A helical minibinder against a TetR family regulator

The target was a TetR family transcriptional regulator from Massilia, possibly a single domain of it: AAPRPLMGRFVQQSLLDAAEQLFVEQGVSRTTLQHIATAAGVTRGAIYWHFDDKGALFNAMMDRATLPFECALCVMEQANVSDPLHDVRDFMLEIFRVTEQEPGPRRVFEIASLKVEFVDELDAVRERRSQSQQEWMMHVEGRIRLGLESGQVRAGVNPRTIALGLWATMDGMIRNWMFEPKAFGLMETGMHVIDTLLDGIRARPIA

The starting design was a 68-residue minibinder with three helices: MSRRERLRELLRHIERLREAGYRYFNARYRGEDAEDYKRARMDAKRDLSEFLRDSENRRVLFAYLRSR

Backbone model:
């Protein structure tokens, strides 16, 4: 009983590693569970024991890569409300940093952004993206609304509109960076753009 | 609580969230009823958020994430 769960976890991680490599090299549509099993050096039976299909494997790959961001959202909910826009800024910059500097998450975000492209046979990607955006909207919109209530965000700002704009900006910057990573620094440029957008909604000092 | 006890509890929260997420997203993409899994995932996130109200638990989380 106990030895199988430990061995299964090591095999599962090897399968996810192989999948990431193959998805980067040839895309999600062209990669089968059998290709992944062969690349990982395991049997067909072993991979089906862990994953019913390619969508399930993709979801496990995403779960592994996005765990730091899910934890960061939980921390943001508990952050000091003295500057709620600071919390939004820190979260967005962490996404840029992880994407630019951490190889594992970087590969997975590249796959999700460039190698799937809403392939019809892989509805799992669409569902995951939609849910991530909804969670983003809920958390960020809430922080902006706190800023309005505290007077830190200027009157008249629409929290939902700004949250959507920040999402679109983040997504667009990451996608453009992925096409040509040497063209600009994602963290450096992202920080400047995000600071500009957030400065645009801060309440002005009363002089 | 000791730092070791805090880490053990953190890992329990993380595994619960991971398992619920896996089941939820797989049911959704297959067009299956995912409502119980959705609630389990929401509960896991809420409980993790409550756990992280303690600054020492947040420090343990940060150390764990950096060590991966």
């Amino acid at each position: 009983a106990a030895p199988r769960p430990l061995m299964g976890r090591f095999v599962q991680q090897s399968l996810l590693d192989a999948a990431e490599q193959l998805f980067v090299e040839q895309g999600v549509s062209r990669t089968t569970l059998q290709h992944i099993a062969t690349a990982a050096g395991v049997t067909r039976g072993a991979i089906y024991w862990h994953f019913d299909d390619k969508g399930a494997l993709f979801n496990a790959m995403m779960d592994r890569a996005t765990l730091p961001f899910e934890c960061a959202l939980c921390v943001m909910e508990q952050a000091n409300v003295s500057d709620p826009l600071h919390d939004v800024r820190d979260f967005m910059l962490e996404i840029f940093r992880v994407t630019e500097q951490e190889p594992g998450p970087r590969r997975v975000f590249e796959i999700a952004s460039l190698k799937v492209e809403f392939v019809d046979e892989l509805d799992a990607v669409r569902e995951r993206r939609s849910q991530s955006q909804q969670e983003w909207m809920m958390h960020v919109e809430g922080r902006i609304r706190l800023g309005l209530e505290s007077g830190q965000v200027r009157a008249g700002v629409n929290p939902r509109t700004i949250a959507l704009g920040l999402w679109a900006t983040m997504d667009g910057m990451i996608r453009n960076w992925m096409f040509e990573p040497k063209a600009f620094g994602l963290m450096e440029t992202g920080m400047h753009v995000i600071d500009t957008l957030l400065d645009g909604i801060r309440a002005r000092p009363i002089a | 609580m000791s730092r070791r006890e805090r880490l053990r509890e953190l890992l329990r929260h993380i595994e619960r969230l991971r398992e619920a997420g896996y089941r939820y997203f797989n049911a959704r993409y297959r067009g299956e009823d995912a409502e119980d899994y959705k609630r389990a995932r929401m509960d896991a996130k809420r409980d993790l958020s409550e756990f992280l109200r303690d600054s020492e638990n947040r420090r343990v989380l940060f150390a764990y994430l950096r060590s991966r």

The site was mostly helical. The binder's first helix lay against the target's stretch from His50 to Leu67 and reached across to its Ala124, Arg128 and Gln131. The second met the target's Glu70, Cys74, Glu77, Gln78 and Glu135, and the third its Pro68 and Cys71. All structures and binding effects described here were computed, not measured. Each trial altered the template, meaning the best design so far; changed residues always belong to the binder, and their contact partners to the target.

The first trial was Arg53Trp/Leu65His. Arg53 had hydrogen-bonded to the target's Gln78, and Leu65 had packed against Pro68. Judged against the template, the variant's predicted hold was far looser. It could not be placed reliably on the target, so its contacts were unknown. Losing a flexible hydrogen-bond donor or making a nonpolar contact polar could each have contributed.

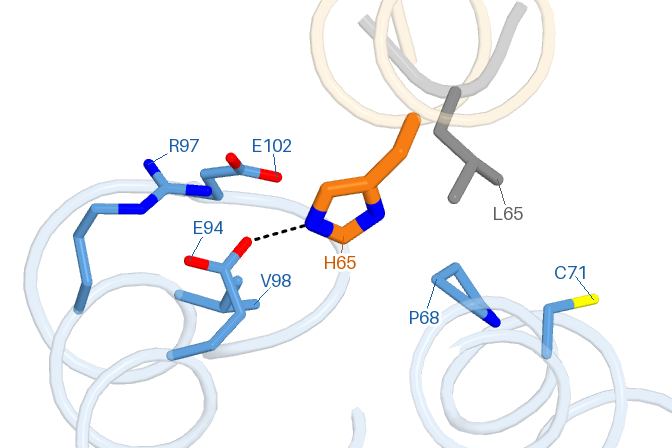
Leu65His near the target's Pro68, Cys71 and Arg97, with the old side chain gray, the new one orange and target residues blue. Throughout, dashed lines are the polar contacts of just the one model drawn; a bond that most other predictions lack is treated as absent in the text.

Next came Gly21Gln/Leu48Trp. Gly21 had only grazed the target's Asp63, while Leu48 had rested on Cys74. The predicted effect was a looser hold, with no dependable binding arrangement. Both changes added bulk, perhaps more than the interface could accommodate.

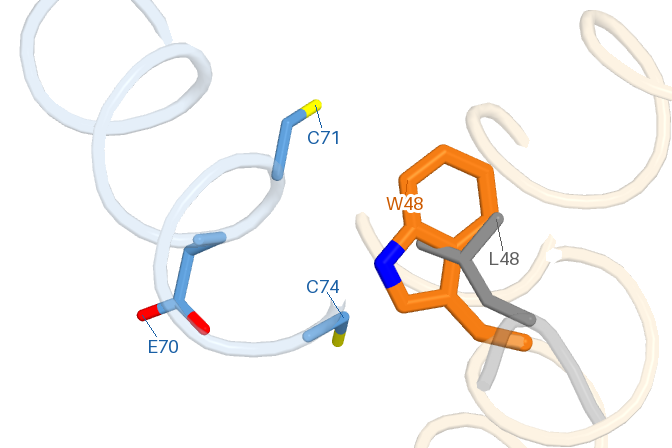
Leu48Trp beside the target's Glu70, Cys71 and Cys74.

Ser49Lys/Arg53Tyr replaced the hydrogen-bond partners of the target's Glu77 and Gln78, respectively; both had also packed against Gln78. Put simply, this binder was expected to stick less tightly. Its position was uncertain. Although lysine could in principle pair with Glu77, it may have fitted poorly where a small serine had sat.

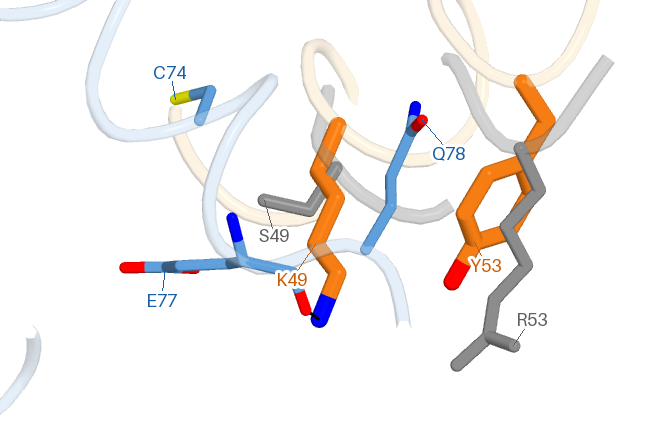
Ser49Lys/Arg53Tyr with the target's Cys74, Glu77 and Gln78.

Leu17Arg/Leu48Trp combined a change at a marginal contact with the target's Glu70 and another at the contact with Cys74. Relative to the template, the modelled hold was looser, and the docking unresolved. Tryptophan at 48 had now featured in two setbacks, suggesting crowding near Cys74, although it was never tested alone.

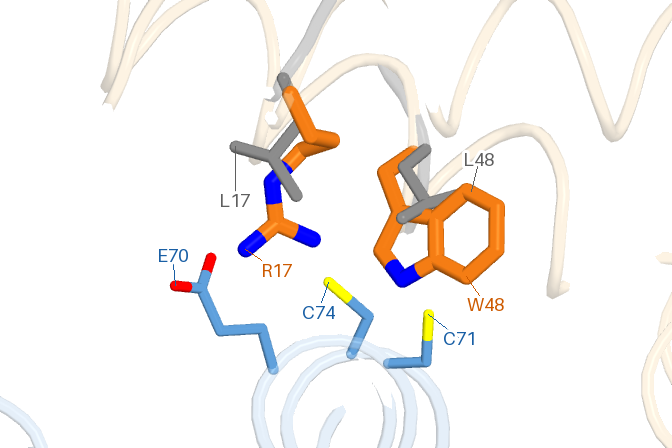
Leu17Arg/Leu48Trp, laid onto the template's pose, near the target's Glu70, Cys71 and Cys74.

In Tyr29Val/Arg30Asn/Arg53Asn, the old tyrosine had packed against the target's Gly55 and Ala124, Arg30 had formed salt bridges with Asp52 and Asp53, and Arg53 had bonded to Gln78. The computed effect was a much looser hold. No clear binding mode emerged. Shorter, neutral side chains probably could neither span these gaps nor complement the aspartates.

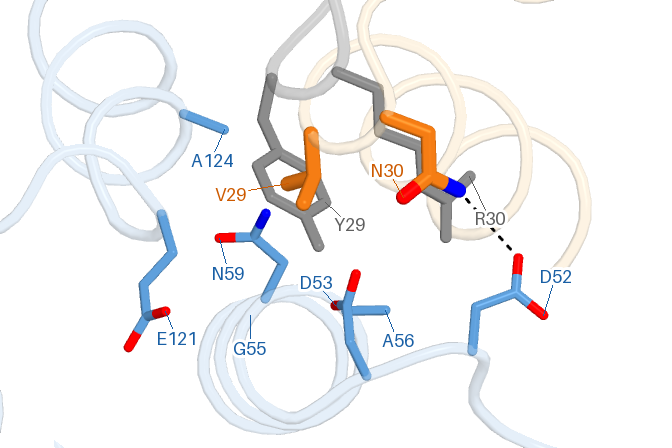
Tyr29Val/Arg30Asn with the target's Asp52, Asp53, Gly55 and Ala124.

Tyr24Ala/Arg28Tyr/Leu52Ile altered a hydrogen bond to the target's Gln131, a salt bridge to Glu127, and light contacts with Cys71, Cys74 and Val75, in that order. This binder was predicted to stick far less tightly, and could not be positioned with confidence. Alanine lacks the ring and hydroxyl that had engaged Gln131, a plausible cost, but the three changes could not be separated.

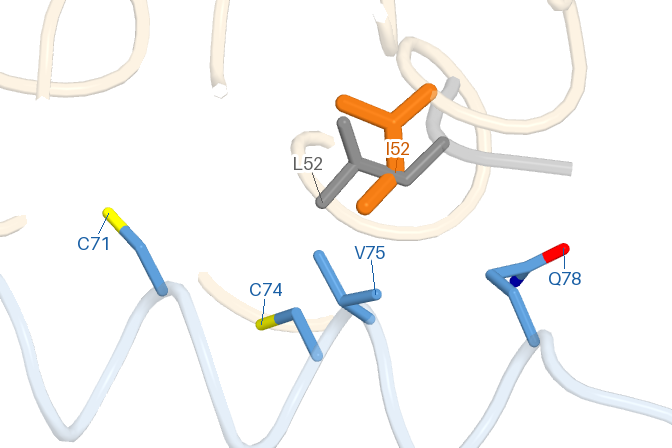
Leu52Ile among the target's Cys71, Cys74, Val75 and Gln78.

Tyr24Trp/Arg41Tyr/Lys45Arg revisited the partner of the target's Gln131 and two basic residues: Arg41 had paired with Glu70 and Glu135, and Lys45 with Glu135. Against the template, the predicted hold was far looser. The model offered no trustworthy contacts. Position 45 kept its charge, so suspicion fell more naturally on the loss of Arg41's salt bridges or Tyr24's hydroxyl.

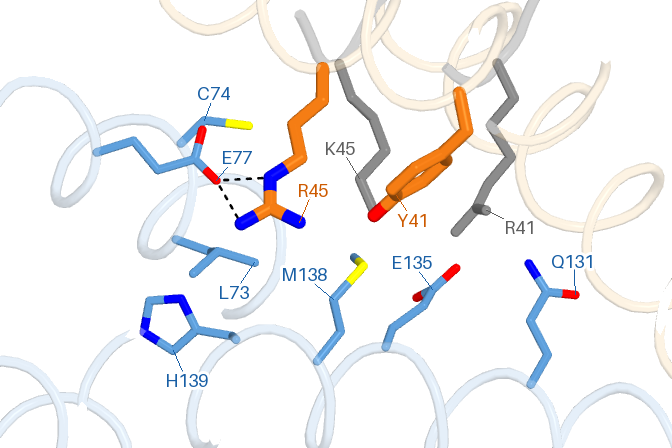
Arg41Tyr/Lys45Arg near the target's Glu77, Glu135 and His139.

The following trial was Phe25Tyr/Lys45Phe. Phe25 had lain against the target's Arg128 and Gln131, and Lys45 had formed its salt bridge with Glu135. The predicted effect was a tighter hold, and the variant became the template. Tyr25 kept the same partners, while Phe45 packed against Leu73, Cys74, Glu77 and His139. The binder's Ser49 gained contact with Cys74, though its hydrogen bond to Glu77 and that of Arg53 to Gln78 disappeared. Covering this partly nonpolar patch with a ring probably outweighed the lost polar contacts, though Tyr25 may also have helped.

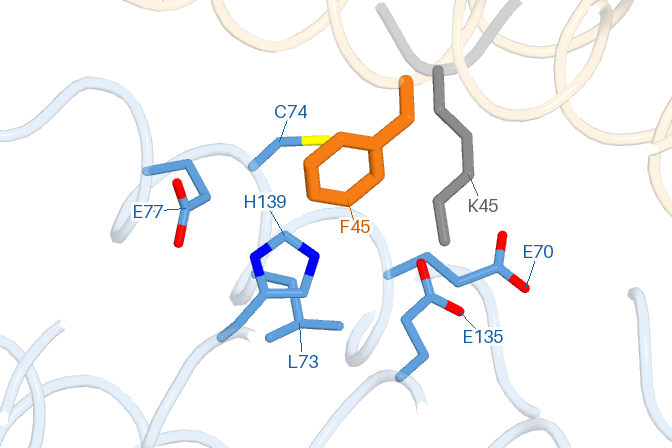
Lys45Phe with the target's Leu73, Cys74, Glu77, Glu135 and His139.

Glu15Arg/Arg18Ala changed a salt-bridge partner of the target's Arg9 and a residue that had brushed Asp63, Arg64 and Leu67. This binder was expected to stick much less tightly. Arg15 found no stable partner, Ala18 only skimmed Asp63, and the binder's Leu17 lost the packing it had by then made on Glu70. Reversing the charge near Arg9 likely turned attraction into repulsion, while alanine offered little surface.

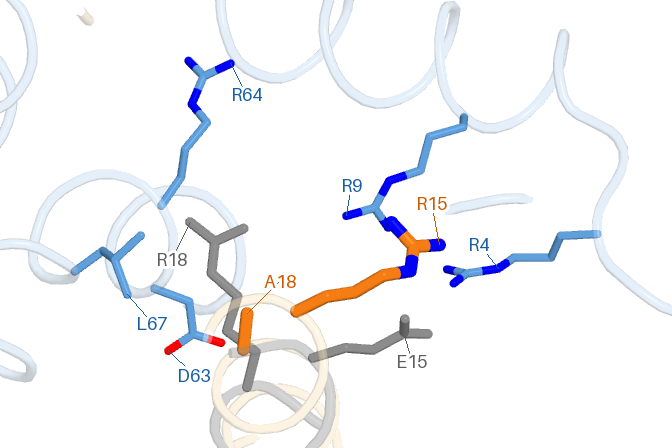
Glu15Arg/Arg18Ala near the target's Arg9, Asp63, Arg64 and Leu67.

Leu17Phe/Arg68Leu involved the leucine resting on the target's Glu70 and the terminal arginine, which had hydrogen-bonded to the backbone of Arg64. Compared with the template, the computed hold was far looser. Phe17 still packed on Glu70 and the binder's Arg53 regained its bond to Gln78, but Leu68 made no lasting contact. A leucine side chain cannot donate a hydrogen bond, so the binder may have lost an anchor at its end.

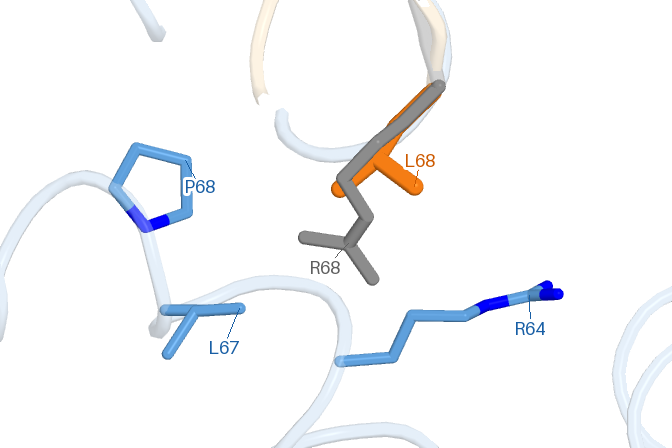
Arg68Leu beside the target's Arg64, Leu67 and Pro68.

Tyr29Ser/Leu61Tyr/Arg68Leu followed. In this template Tyr29 had bonded to the target's Asp53 and packed on Ala124, Leu61 had covered Cys71, and Arg68 had held the Arg64 backbone. The modelled effect was a much looser hold, without a reliable placement. Shortening 29 and removing Arg68 both echoed earlier setbacks, and tyrosine may have crowded Cys71.

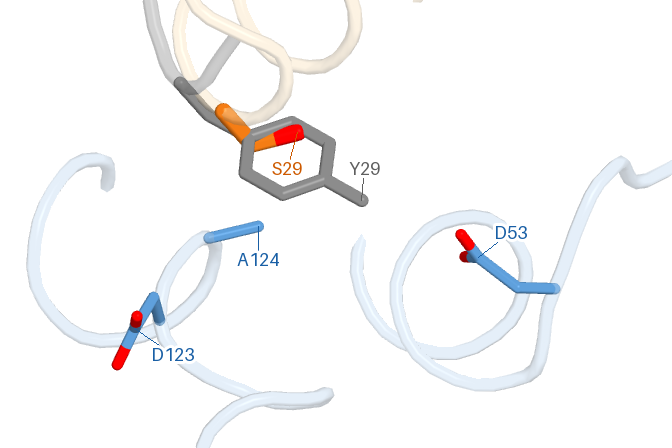
Tyr29Ser near the target's Asp53, Asp123 and Ala124.

Asn26His/Arg41Lys addressed a hydrogen bond to the target's Asn59 and the salt bridges to Glu70 and Glu135. The binder was predicted to stick less tightly. His26 had no consistent partner, Lys41 paired only with Glu135, and the binder's Tyr29 lost its bond to Asp53. Arginine's broad guanidinium group apparently spanned the two glutamates better than lysine's amine, and histidine did not reproduce the asparagine's bond.

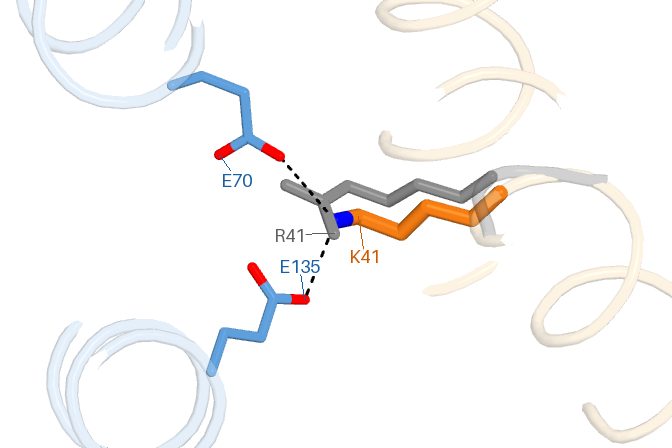
Arg41Lys with the target's Glu70 and Glu135.

In Arg28Trp/Leu52Phe, the arginine had packed and paired with the target's Glu127, and the leucine had lightly touched Cys71, Cys74, Val75 and Gln78. Judged against the template, the predicted hold was far looser. The variant's placement was too uncertain to explain why, though either large ring might have been hard to accommodate.

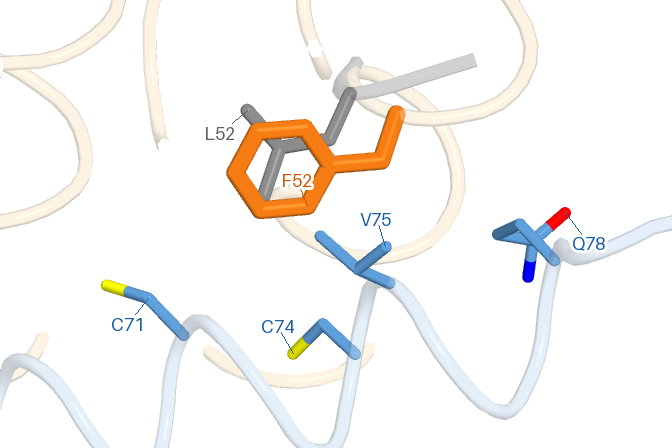
Leu52Phe among the target's Cys71, Cys74, Val75 and Gln78.

Arg18Met/Lys38Tyr changed the arginine that skirted the target's Asp63, Arg64 and Leu67, and a lysine with no regular partner. The computed effect was a tighter hold, and both changes entered the template. Met18 packed against Leu6, Asp63 and Leu67, whereas Tyr38 made no persistent contact. The binder's Tyr22 gained packing on Ala56 and Ser49 on Gln78, while Glu15 lost its salt bridge and Leu17 its packing on Glu70. Methionine plausibly suited the leucines and removed a positive charge near Arg64, but an indirect contribution from Tyr38 remained possible.

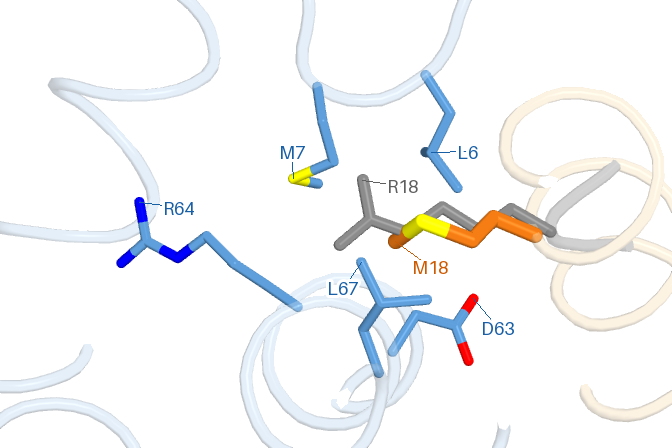
Arg18Met with the target's Leu6, Asp63, Arg64 and Leu67.

Leu17Phe/Arg28Gln/Phe62Tyr altered slight contacts at the target's Glu70 and Val75, through 17 and 62, and the salt bridge from 28 to Glu127. This binder was expected to stick more tightly, and all three changes were kept. Phe17 packed on Glu70, Gln28 grazed Gln131, and Tyr62 grazed Val75 and Glu94. The binder's Tyr25, Tyr29 and Leu65 lost packing on Gln131, Glu127 and Leu67, respectively. These contacts did not clearly explain the gain. It did suggest that the Glu127 salt bridge was dispensable, and that Arg68Leu had been the likelier liability when paired with Leu17Phe.

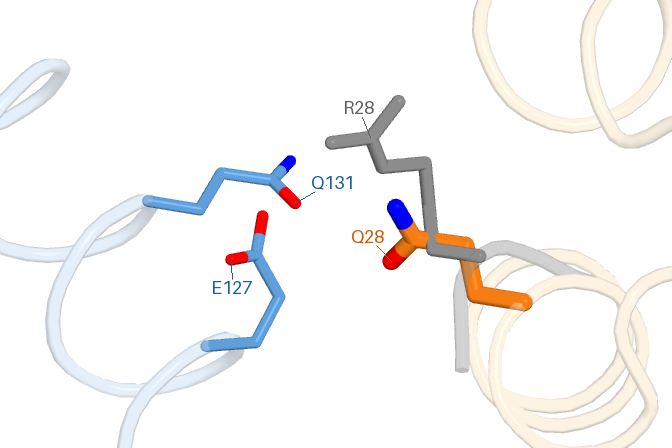
Arg28Gln near the target's Glu127 and Gln131.

The best design overall carried Leu17Phe/Arg18Met/Phe25Tyr/Arg28Gln/Lys38Tyr/Lys45Phe/Phe62Tyr. It was predicted to bind far better than the start, through a confidently modelled interface: MSRRERLRELLRHIERFMEAGYRYYNAQYRGEDAEDYYRARMDAFRDLSEFLRDSENRRVLYAYLRSR

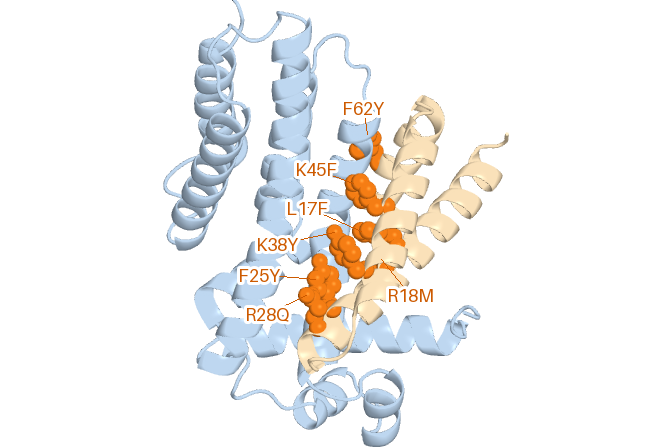
The final complex, with the target pale blue, the binder pale orange and side chains differing from the start as orange spheres.

The predictions favored nonpolar packing flanked by well-matched polar contacts, although every change was judged in combination. On the binder, they favored phenylalanine at 45 over the target's Leu73, Cys74 and His139, methionine at 18 against Leu67, and an aromatic ring at 17 on Glu70. The binder's tyrosines at 22, 24, 25 and 29 covered the target's Phe51, Gln131, Arg128 and Ala124, respectively, and its leucines at 48, 52, 61 and 65 lined the stretch from Pro68 to Val75.

The favored polar residues were arginine at 41 for the target's Glu70 and Glu135, arginine at 30 for Asp52 and Asp53, and arginine at 68 for the Arg64 backbone, together with Asn26 for Asn59 and Glu15 for Arg9, a bridge present again in the final model. The predictions argued against large rings at binder positions 28, 48, 52 and 61, short side chains at 18, 24 and 29, a positive charge at 15, and the replacements tried at 53.